# Antibody recognition of an excinuclease ABC C subunit domain protein

The target was a bacterial excinuclease ABC C subunit domain protein.

Target sequence: MYYTYVLESLASGRHYFGHTQNLEERLTRHNSGKVRSTKAFRPWRLIYYEEFATRSEAFQREQFFKTIEGRQWLKGRGIL

Starting antibody Fv, numbered sequentially along each chain: VH: QITLKESGPTLVKPTQTLTLTCTVSGFSLTKYAIHWIRQPPGKALEWLGVIFRLNNANYNAAFMSRLTITKDNSKNQVVLTMNNMDPVDTATYYCARVKISGLYFDYWGQGTLVTVSS VL: DIQMTQSPSSLSASVGDRVTITCKASQDIYKALAWYQQKPGKAPKLLIYDASKRHTGVPDRFSGSGYGTDFTFTISSLQPEDIATYFCQQYLIILTTFGQGTKLEIK

Predicted starting complex, target first:
């Protein structure tokens, strides 16, 4: 099972989009400073996720969230 | 106006299967996840699981062997099914939606008390 | 799992008193904590989120503070309608968990 997830920085309000097989392990890595792109804006909380059967689906959804349309979709739901 | 309402039996016997329905109004199940939470009498709330907008569900590991959450978007309904009920499963069962900007439950159903006894 | 432990389990106070309830997380949850009021037979009502922010319509006498593992909920001047059970929730991880509650009675 694969997850597409949205993080929000508790320090800055910045958002991060990713995918993983294990949400808790991945969040711990972000908050322990083991992920270069998120280290500077720790700590992070998980504010949204979607579950997919395949990695490809989760990756495609992550790429969608990174687009202008994807961010508007998330804002329309009050996630961002 | 956002509303959620739980319905189903109030009494089940040990070993029976519980089926509860959460009927929602004021939002689309194709765009929001629904959570199930229960509260045993005099005890803390327990998160049971969530059904996502793509019909995938995630369950609390303590319940996942006997818990199924499904939905019918056209009927605005989410269904909780819990097999092999036991008297310790006696609780008030709630369905809930998270506040859009957070991860805490601002929209709750009224709850339904389910008693499991022989 | 992140376990939430509240203290005290119950307390009795007079109208006008300052009431303080604490919640401790078994690991760092930063500020990902909410406080709820629950009256018998009713669904919980959200009071405080992100450790210290009041939800819309919640009176100023309710406040929260804390960061990390130790959190405090305060009623600055207890009112008769505040009789309820109060509990905390962590929402840092997907498996959200709740404190066991503090039953508040008025003398």
């Amino acid at each position: 099972m694969y997850y597409t997830y949205v993080l929000e920085s508790l320090a800055s309000g910045r958002h991060y989009f990713g995918h993983t097989q294990n949400l808790e392990e991945r969040l711990t890595r972000h908050n322990s400073g083991k992920v270069r792109s998120t280290k500077a804006f720790r700590p992070w909380r998980l504010i949204y996720y979607e579950e997919f059967a395949t990695r490809s689906e989760a990756f495609q959804r992550e790429q969608f969230f990174k687009t202008i349309e994807g961010r508007q979709w998330l804002k329309g739901r009050g996630i961002l | 106006q956002i509303t959620l309402k739980e319905s189903g039996p109030t009494l089940v016997k040990p070993t029976q299967t519980l089926t509860l329905t959460c009927t929602v109004s004021g939002f689309s199940l194709t765009k929001y996840a629904i959570h199930w939470i229960r509260q045993p009498p005099g005890k803390a709330l327990e998160w049971l699981g969530v059904i996502f907008r793509l019909n995938n569900a995630n369950y609390n590991a303590a319940f996942m062997s006997r818990l199924t959450i499904t939905k019918d978007n056209s009927k605005n309904q989410v269904v909780l099914t819990m097999n092999n009920m036991d008297p310790v499963d006696t609780a008030t069962y709630y369905c809930a939606r998270v506040k859009i900007s957070g991860l805490y439950f601002d929209y709750w159903g009224q709850g339904t008390l389910v008693t499991v006894s022989s | 799992d992140i376990q939430m432990t509240q203290s005290p389990s119950s307390l009795s106070a007079s109208v006008g008193d300052r009431v303080t309830i604490t919640c401790k997380a078994s690991q760092d949850i930063y500020k990902a904590l909410a406080w709820y009021q629950q009256k018998p037979g009713k669904a919980p009502k959200l009071l405080i989120y992100d450790a210290s922010k009041r939800h819309t319509g919640v009176p100023d006498r309710f406040s929260g503070s804390g960061y990390g593992t130790d959190f405090t909920f305060t009623i600055s001047s207890l009112q008769p309608e505040d009789i309820a059970t109060y509990f905390c929730q962590q929402y840092l991880i997907i498996l959200t968990t709740f404190g066991q509650g503090t039953k508040l009675e008025i003398k």

All structures and binding effects described here were predicted by computation, and none was measured.

## The target's E8, R45 and R77 and their surroundings

The first candidate combined heavy-chain V98Y/S101R with light-chain Y91H and was expected to enhance affinity greatly. Heavy-chain S101 had only grazed target R45, whereas the longer, positively charged arginine formed a salt bridge with target E8. Light-chain H91 replaced a marginal contact with hydrogen bonds to target R45, while heavy-chain position 98 made no lasting contact before or after. The new polar pairings probably helped, though no mutation was tested alone. This became the running best.

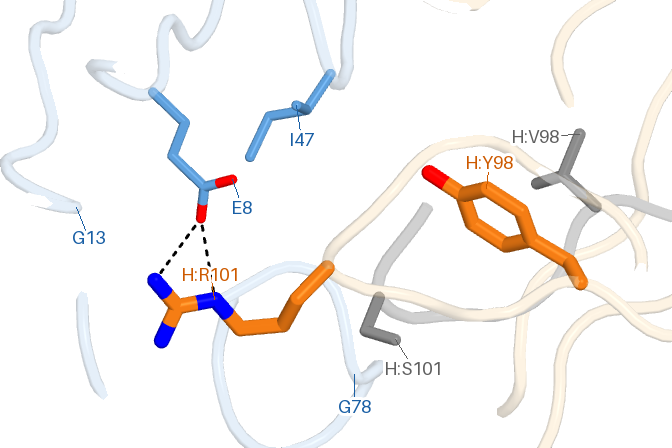
Heavy-chain V98Y/S101R with target E8, I47 and G78, showing old side chains in gray, new ones in orange and target residues in blue. Each close-up shows one of several predicted models, with close polar atoms joined by dashes; the text goes by what most predictions agree on, which may be fewer bonds.

Heavy-chain L54D with light-chain D50S was expected to reduce affinity. Heavy-chain D54 still lay against target R77 and added a salt bridge to it, but light-chain S50 gave up the bridge to target R45. Heavy-chain N56 also lost a hydrogen bond to target Y48. The new charge pair apparently did not repay these losses, and the candidate was dropped.

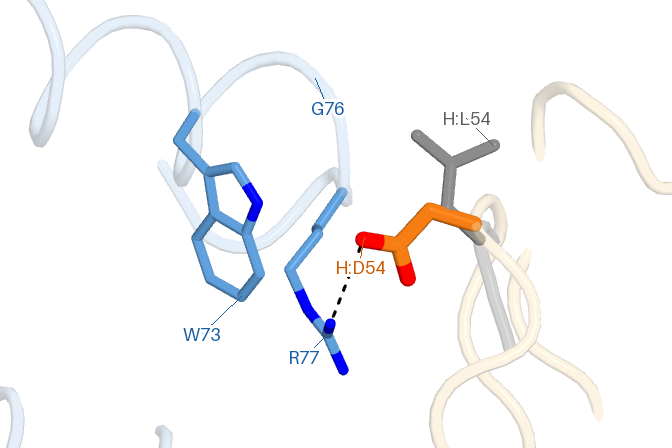
Heavy-chain L54D beside target W73, G76 and R77.

A reduction in affinity was also expected from heavy-chain L103Q alone. Leucine had rested against target R45 and I47. Glutamine kept the latter contact and hydrogen-bonded to the backbone of target L46, while light-chain L95 lost its packing against target Y49. A polar group must shed water to enter an interface, and that cost may have outweighed the new bond. Leucine stayed.

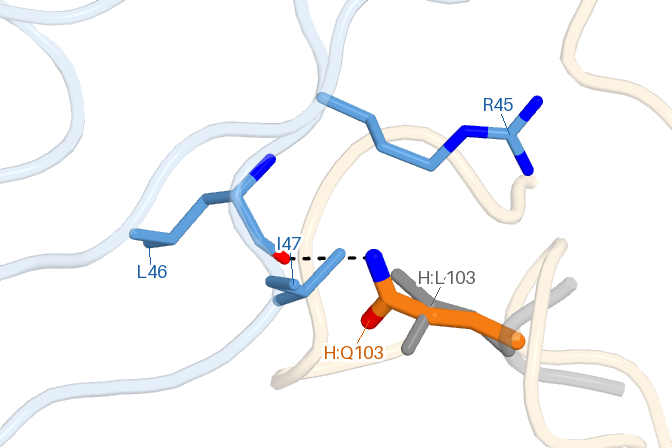
Heavy-chain L103Q with target R45, L46 and I47.

The next candidate, heavy-chain R53Y with light-chain I93K, was expected to reduce affinity sharply and was set aside. In the running best, heavy-chain R53 hydrogen-bonded to the backbone of target K75 and G76, and light-chain I93 lay against target E24 and L46. Tyrosine could plausibly not replace arginine's reach and hydrogen-bond donors, but the variant had no reliably modelled binding arrangement, so the cause remained uncertain.

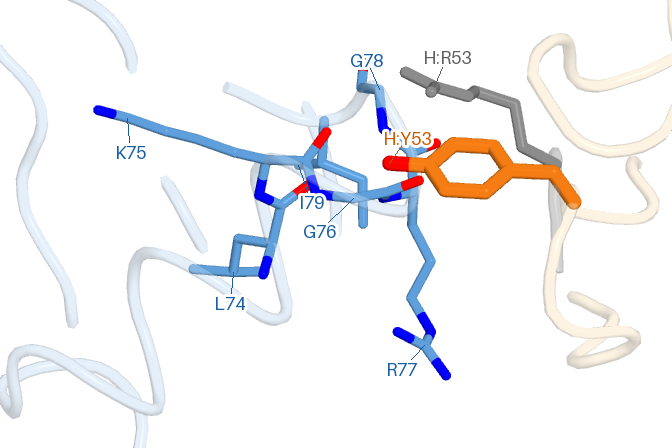
Heavy-chain R53Y overlaid on the earlier design's pose, with target residues L74 through I79.

## The light-chain loops over target L27, N31 and R45

Pairing heavy-chain I100N with light-chain L92F was expected to reduce affinity. The heavy-chain mutation removed only a faint contact with target G78. Light-chain F92 spread onto target L10 and W44 but lacked leucine's backbone hydrogen bond with target L46, and neighbouring light-chain I93 came away from target E24. The larger ring may have gained surface by pulling the loop out of alignment with the target strand. Neither mutation was kept.

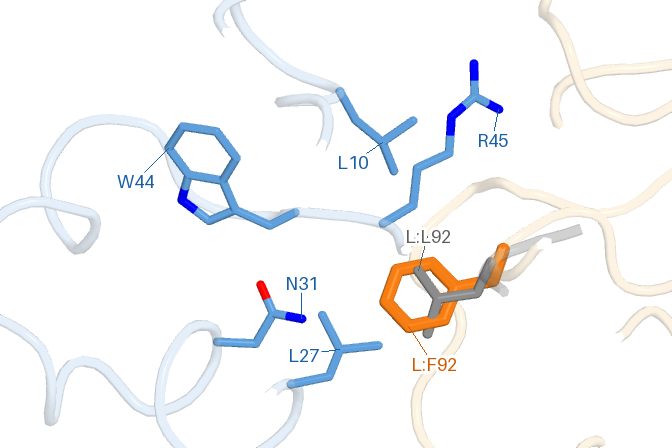
Light-chain L92F among target L10, L27, N31, W44 and R45.

Light-chain K31N/I93S was expected to enhance affinity and became the running best. The mutated residues explained little: position 31 still only brushed target L10, and serine made looser contacts than isoleucine had. Elsewhere, light-chain Q27 gained a hydrogen bond to target T28, light-chain Y30 gained one to the backbone of target N31, and light-chain L95 met target L23, although some contacts with target R45 disappeared. The smaller side chains perhaps let the light chain settle better against the target helix.

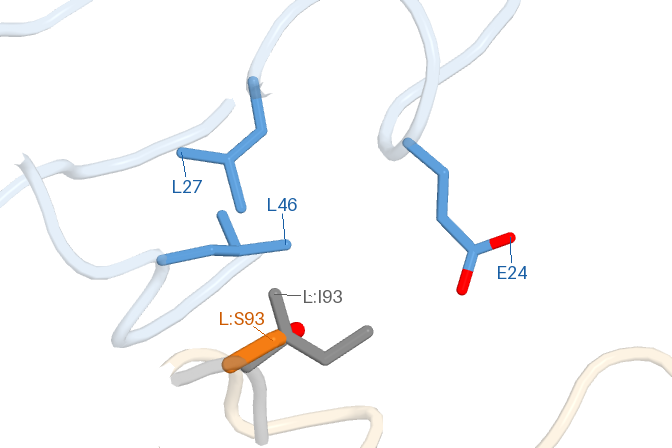
Light-chain I93S near target E24, L27 and L46.

Light-chain A32S was expected to leave affinity essentially unchanged. Where alanine had made no stable contact, serine hydrogen-bonded to target R45, which also gained a salt bridge with light-chain D50 and a hydrogen bond with light-chain H91. The contacts did not explain the absence of a gain, and the running best kept alanine.

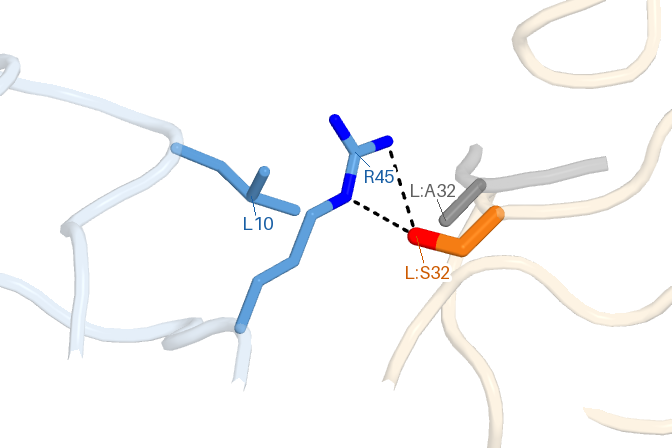
Light-chain A32S with target L10 and R45.

For heavy-chain R101G with light-chain Y30H, the expectation was greatly reduced affinity. Light-chain Y30 had covered target N31 and P43, while heavy-chain R101 only skirted target E8 in this running best. Shrinking the ring and removing the arginine side chain may have loosened both sites, but the candidate could not be placed on the target with confidence. It was discarded.

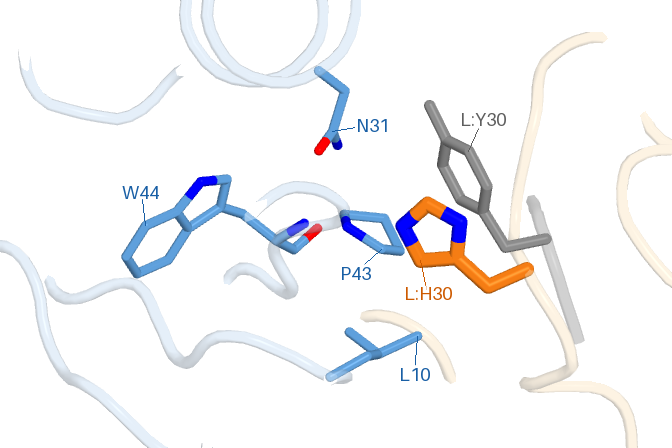
Light-chain Y30H overlaid on the earlier design's pose, with target L10, N31, P43 and W44.

## The heavy-chain loops between target R45 and the C-terminus

Heavy-chain G102K was expected to enhance affinity and was carried forward. Glycine had scarcely touched target R45, and lysine put a like charge near it, which would ordinarily be unfavourable. However, heavy-chain R101 now lay against target L80, and light-chain H91 regained a hydrogen bond to target R45. The benefit may have been indirect, since replacing a flexible glycine can restrict a loop to shapes that position its neighbours well.

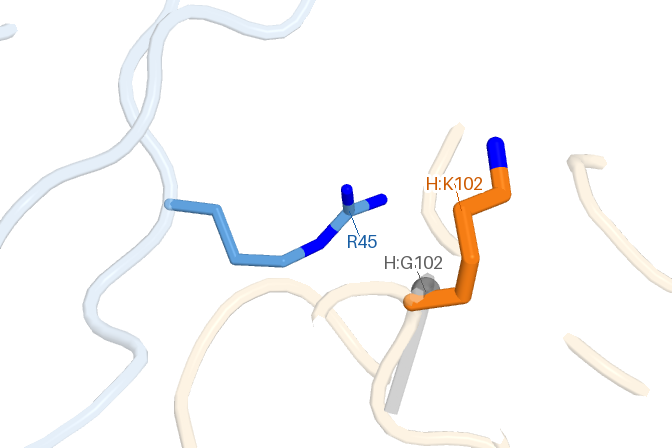
Heavy-chain G102K beside target R45.

Heavy-chain L54W together with light-chain A32S was expected to enhance affinity further, giving a new running best. Leucine had contacted only target R77, whereas tryptophan's broad ring spanned target Y48, W73, R77 and I79. Light-chain S32 and D50 again engaged target R45, while heavy-chain contacts with target Y49, E51 and G78 were lost. Because the serine alone had been neutral in an earlier background, tryptophan's coverage of this largely hydrophobic patch was the likelier source of the gain.

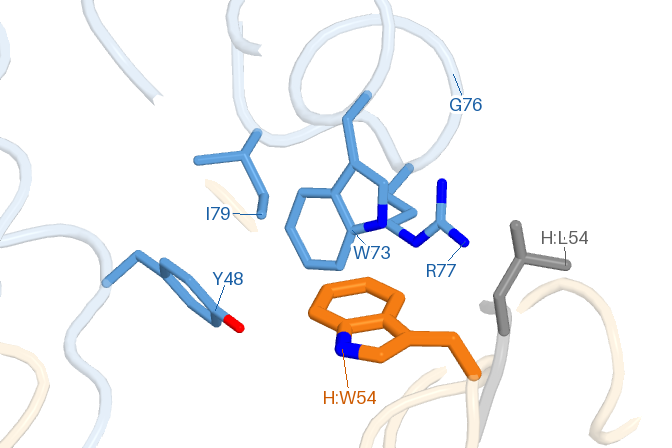
Heavy-chain L54W with target Y48, W73, R77 and I79.

A large reduction in affinity was expected when heavy-chain R101G was joined to light-chain S32K. Heavy-chain R101 had paired with target E8 and lain along target G78, I79 and L80; glycine offered only a backbone hydrogen bond to target R45. Light-chain K32 reached target L10 but set a positive charge beside target R45, whose salt bridge with light-chain D50 disappeared. Both mutations probably contributed, and neither was retained.

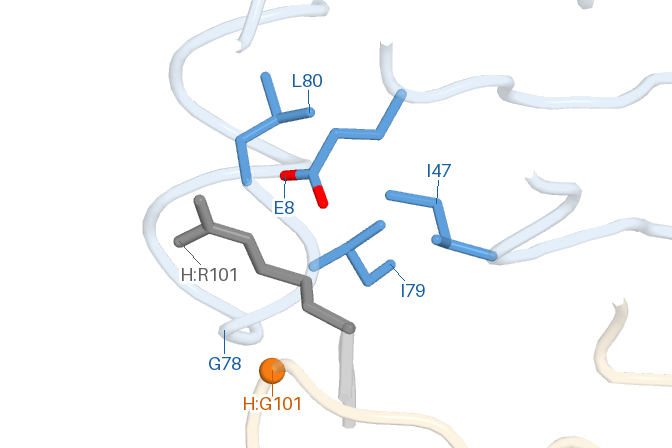
Heavy-chain R101G with target E8, G78, I79 and L80.

At the same positions, heavy-chain R101S with light-chain S32G was expected to reduce affinity, though less severely. Heavy-chain S101 touched target I47 and made a backbone hydrogen bond to target R45, but lost arginine's salt bridge and its contacts with the target's tail. Light-chain G32 lost the hydrogen bond to target R45 without introducing a repelling charge, which may explain the milder result. The running best stood.

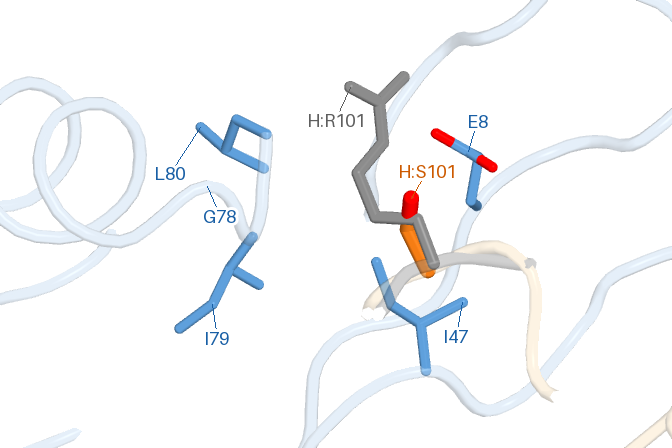
Heavy-chain R101S with target E8, I47, G78, I79 and L80.

Heavy-chain W54N with light-chain Y30W/H91L was likewise expected to reduce affinity and was not adopted. Asparagine retained only target R77 from the patch that tryptophan had covered. Light-chain W30 still packed against target N31 and P43 but lacked tyrosine's hydrogen bond, while light-chain L91 preserved the backbone bond to target R45. Other contacts shifted in both directions, so uncovering the hydrophobic patch was a plausible cause but not an isolated one.

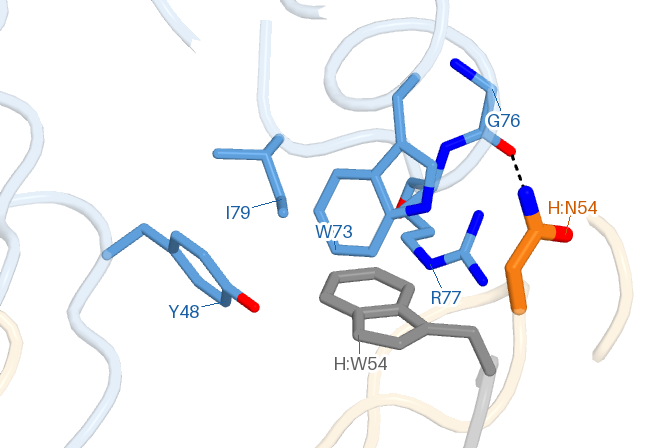
Heavy-chain W54N with target Y48, W73, R77 and I79.

## CDR-L3 and its neighbours along the target's helix and strand

Combining heavy-chain L103V with light-chain Y30L/L92W was expected to reduce affinity greatly. Heavy-chain L103 had packed against target R45 and I47, light-chain Y30 against target N31 and P43, and light-chain L92 against target L27. No dependable model of the new complex emerged. Valine's shorter reach, the missing tyrosine hydroxyl and crowding by tryptophan were all possible causes, and the candidate was dropped.

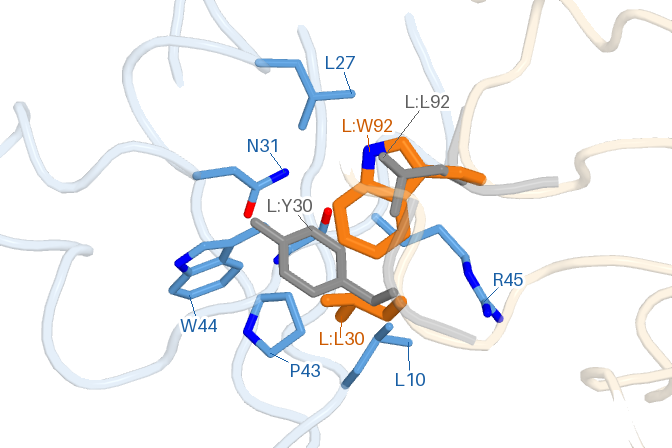
Light-chain Y30L/L92W overlaid on the earlier design's pose, with target L27, N31, P43, W44 and R45.

Heavy-chain R101Q with light-chain S32R/L95F also brought a steep expected reduction in affinity and was rejected. Its placement on the target was unresolved, leaving only the old contacts as a guide. Glutamine could not reproduce the salt bridge to target E8, and arginine would bring positive charge where serine had bonded to target R45. Phenylalanine might also have fitted poorly in leucine's place against target L23, E24 and Y49.

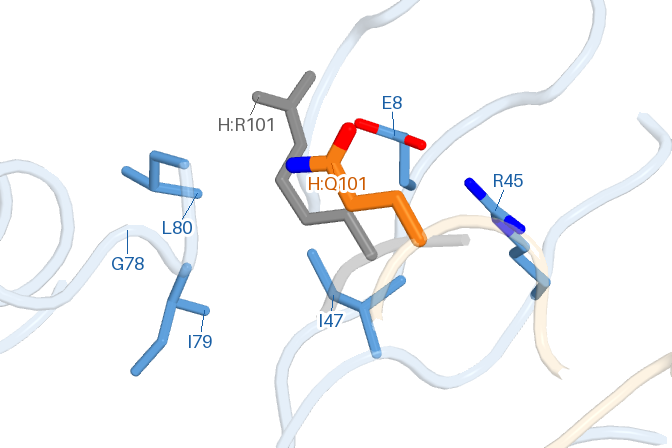
Heavy-chain R101Q with target E8, R45, G78, I79 and L80.

Light-chain S93D, on its own, was expected to reduce affinity strongly. Serine had sat lightly against target L27, R45 and L46. Aspartate packed more closely against the two leucines but placed its negative charge near target E24. Repulsion and the cost of partly burying a carboxylate probably outweighed the added contact, and serine was kept.

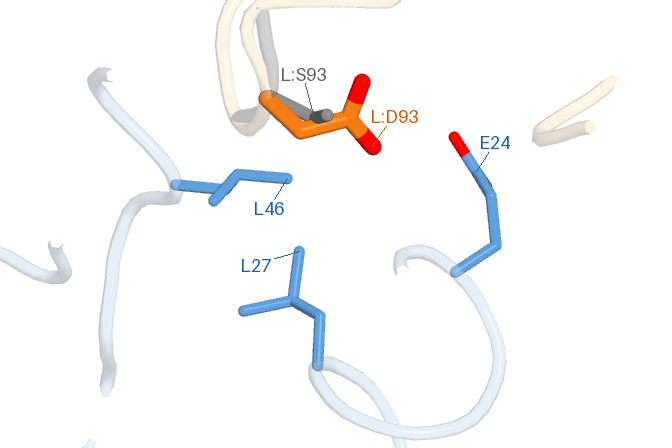
Light-chain S93D near target E24, L27 and L46.

## The interface as a whole

The best design overall carried heavy-chain L54W/V98Y/S101R/G102K and light-chain K31N/A32S/Y91H/I93S. Together these mutations were expected to enhance affinity greatly over the start, and the interface was modelled with confidence.

Final sequence: VH: QITLKESGPTLVKPTQTLTLTCTVSGFSLTKYAIHWIRQPPGKALEWLGVIFRWNNANYNAAFMSRLTITKDNSKNQVVLTMNNMDPVDTATYYCARYKIRKLYFDYWGQGTLVTVSS VL: DIQMTQSPSSLSASVGDRVTITCKASQDIYNSLAWYQQKPGKAPKLLIYDASKRHTGVPDRFSGSGYGTDFTFTISSLQPEDIATYFCQQHLSILTTFGQGTKLEIK

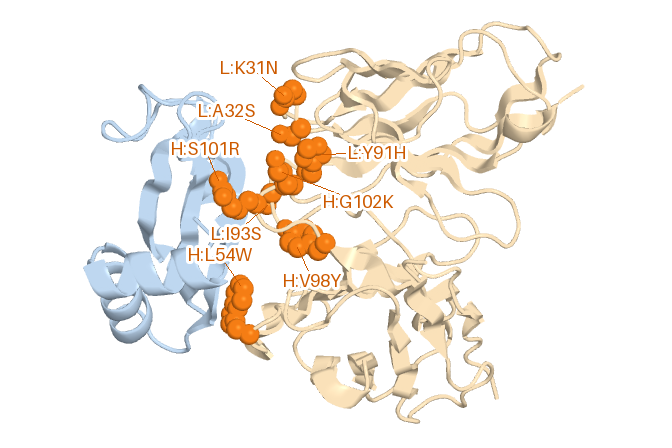
The whole final complex, with the target in pale blue, the binder in pale orange and side chains that differ from the start as orange spheres.

On the heavy chain, the predictions favoured a broad aromatic at position 54 to cover target Y48, W73, R77 and I79, and arginine at 101 to pair with target E8 and lie along the target's tail. Leucine suited heavy-chain 103 beside target I47, lysine was preferred to glycine at heavy-chain 102, and heavy-chain R53 supplied hydrogen bonds to the target backbone.

On the light chain, they favoured tyrosine at 30 against target N31 and P43, and a small residue at 32 with aspartate at 50 around target R45. Light-chain L92, I94 and L95 provided aliphatic packing, the first two also pairing their backbones with target L46, while small, neutral serine suited light-chain 93.

The predictions argued most directly against aspartate at light-chain 93 and glutamine at heavy-chain 103, each tested alone. Combined mutations also suggested avoiding positive charge at light-chain 32, bulky rings at light-chain 92, and the replacement of light-chain Y30 or heavy-chain R101.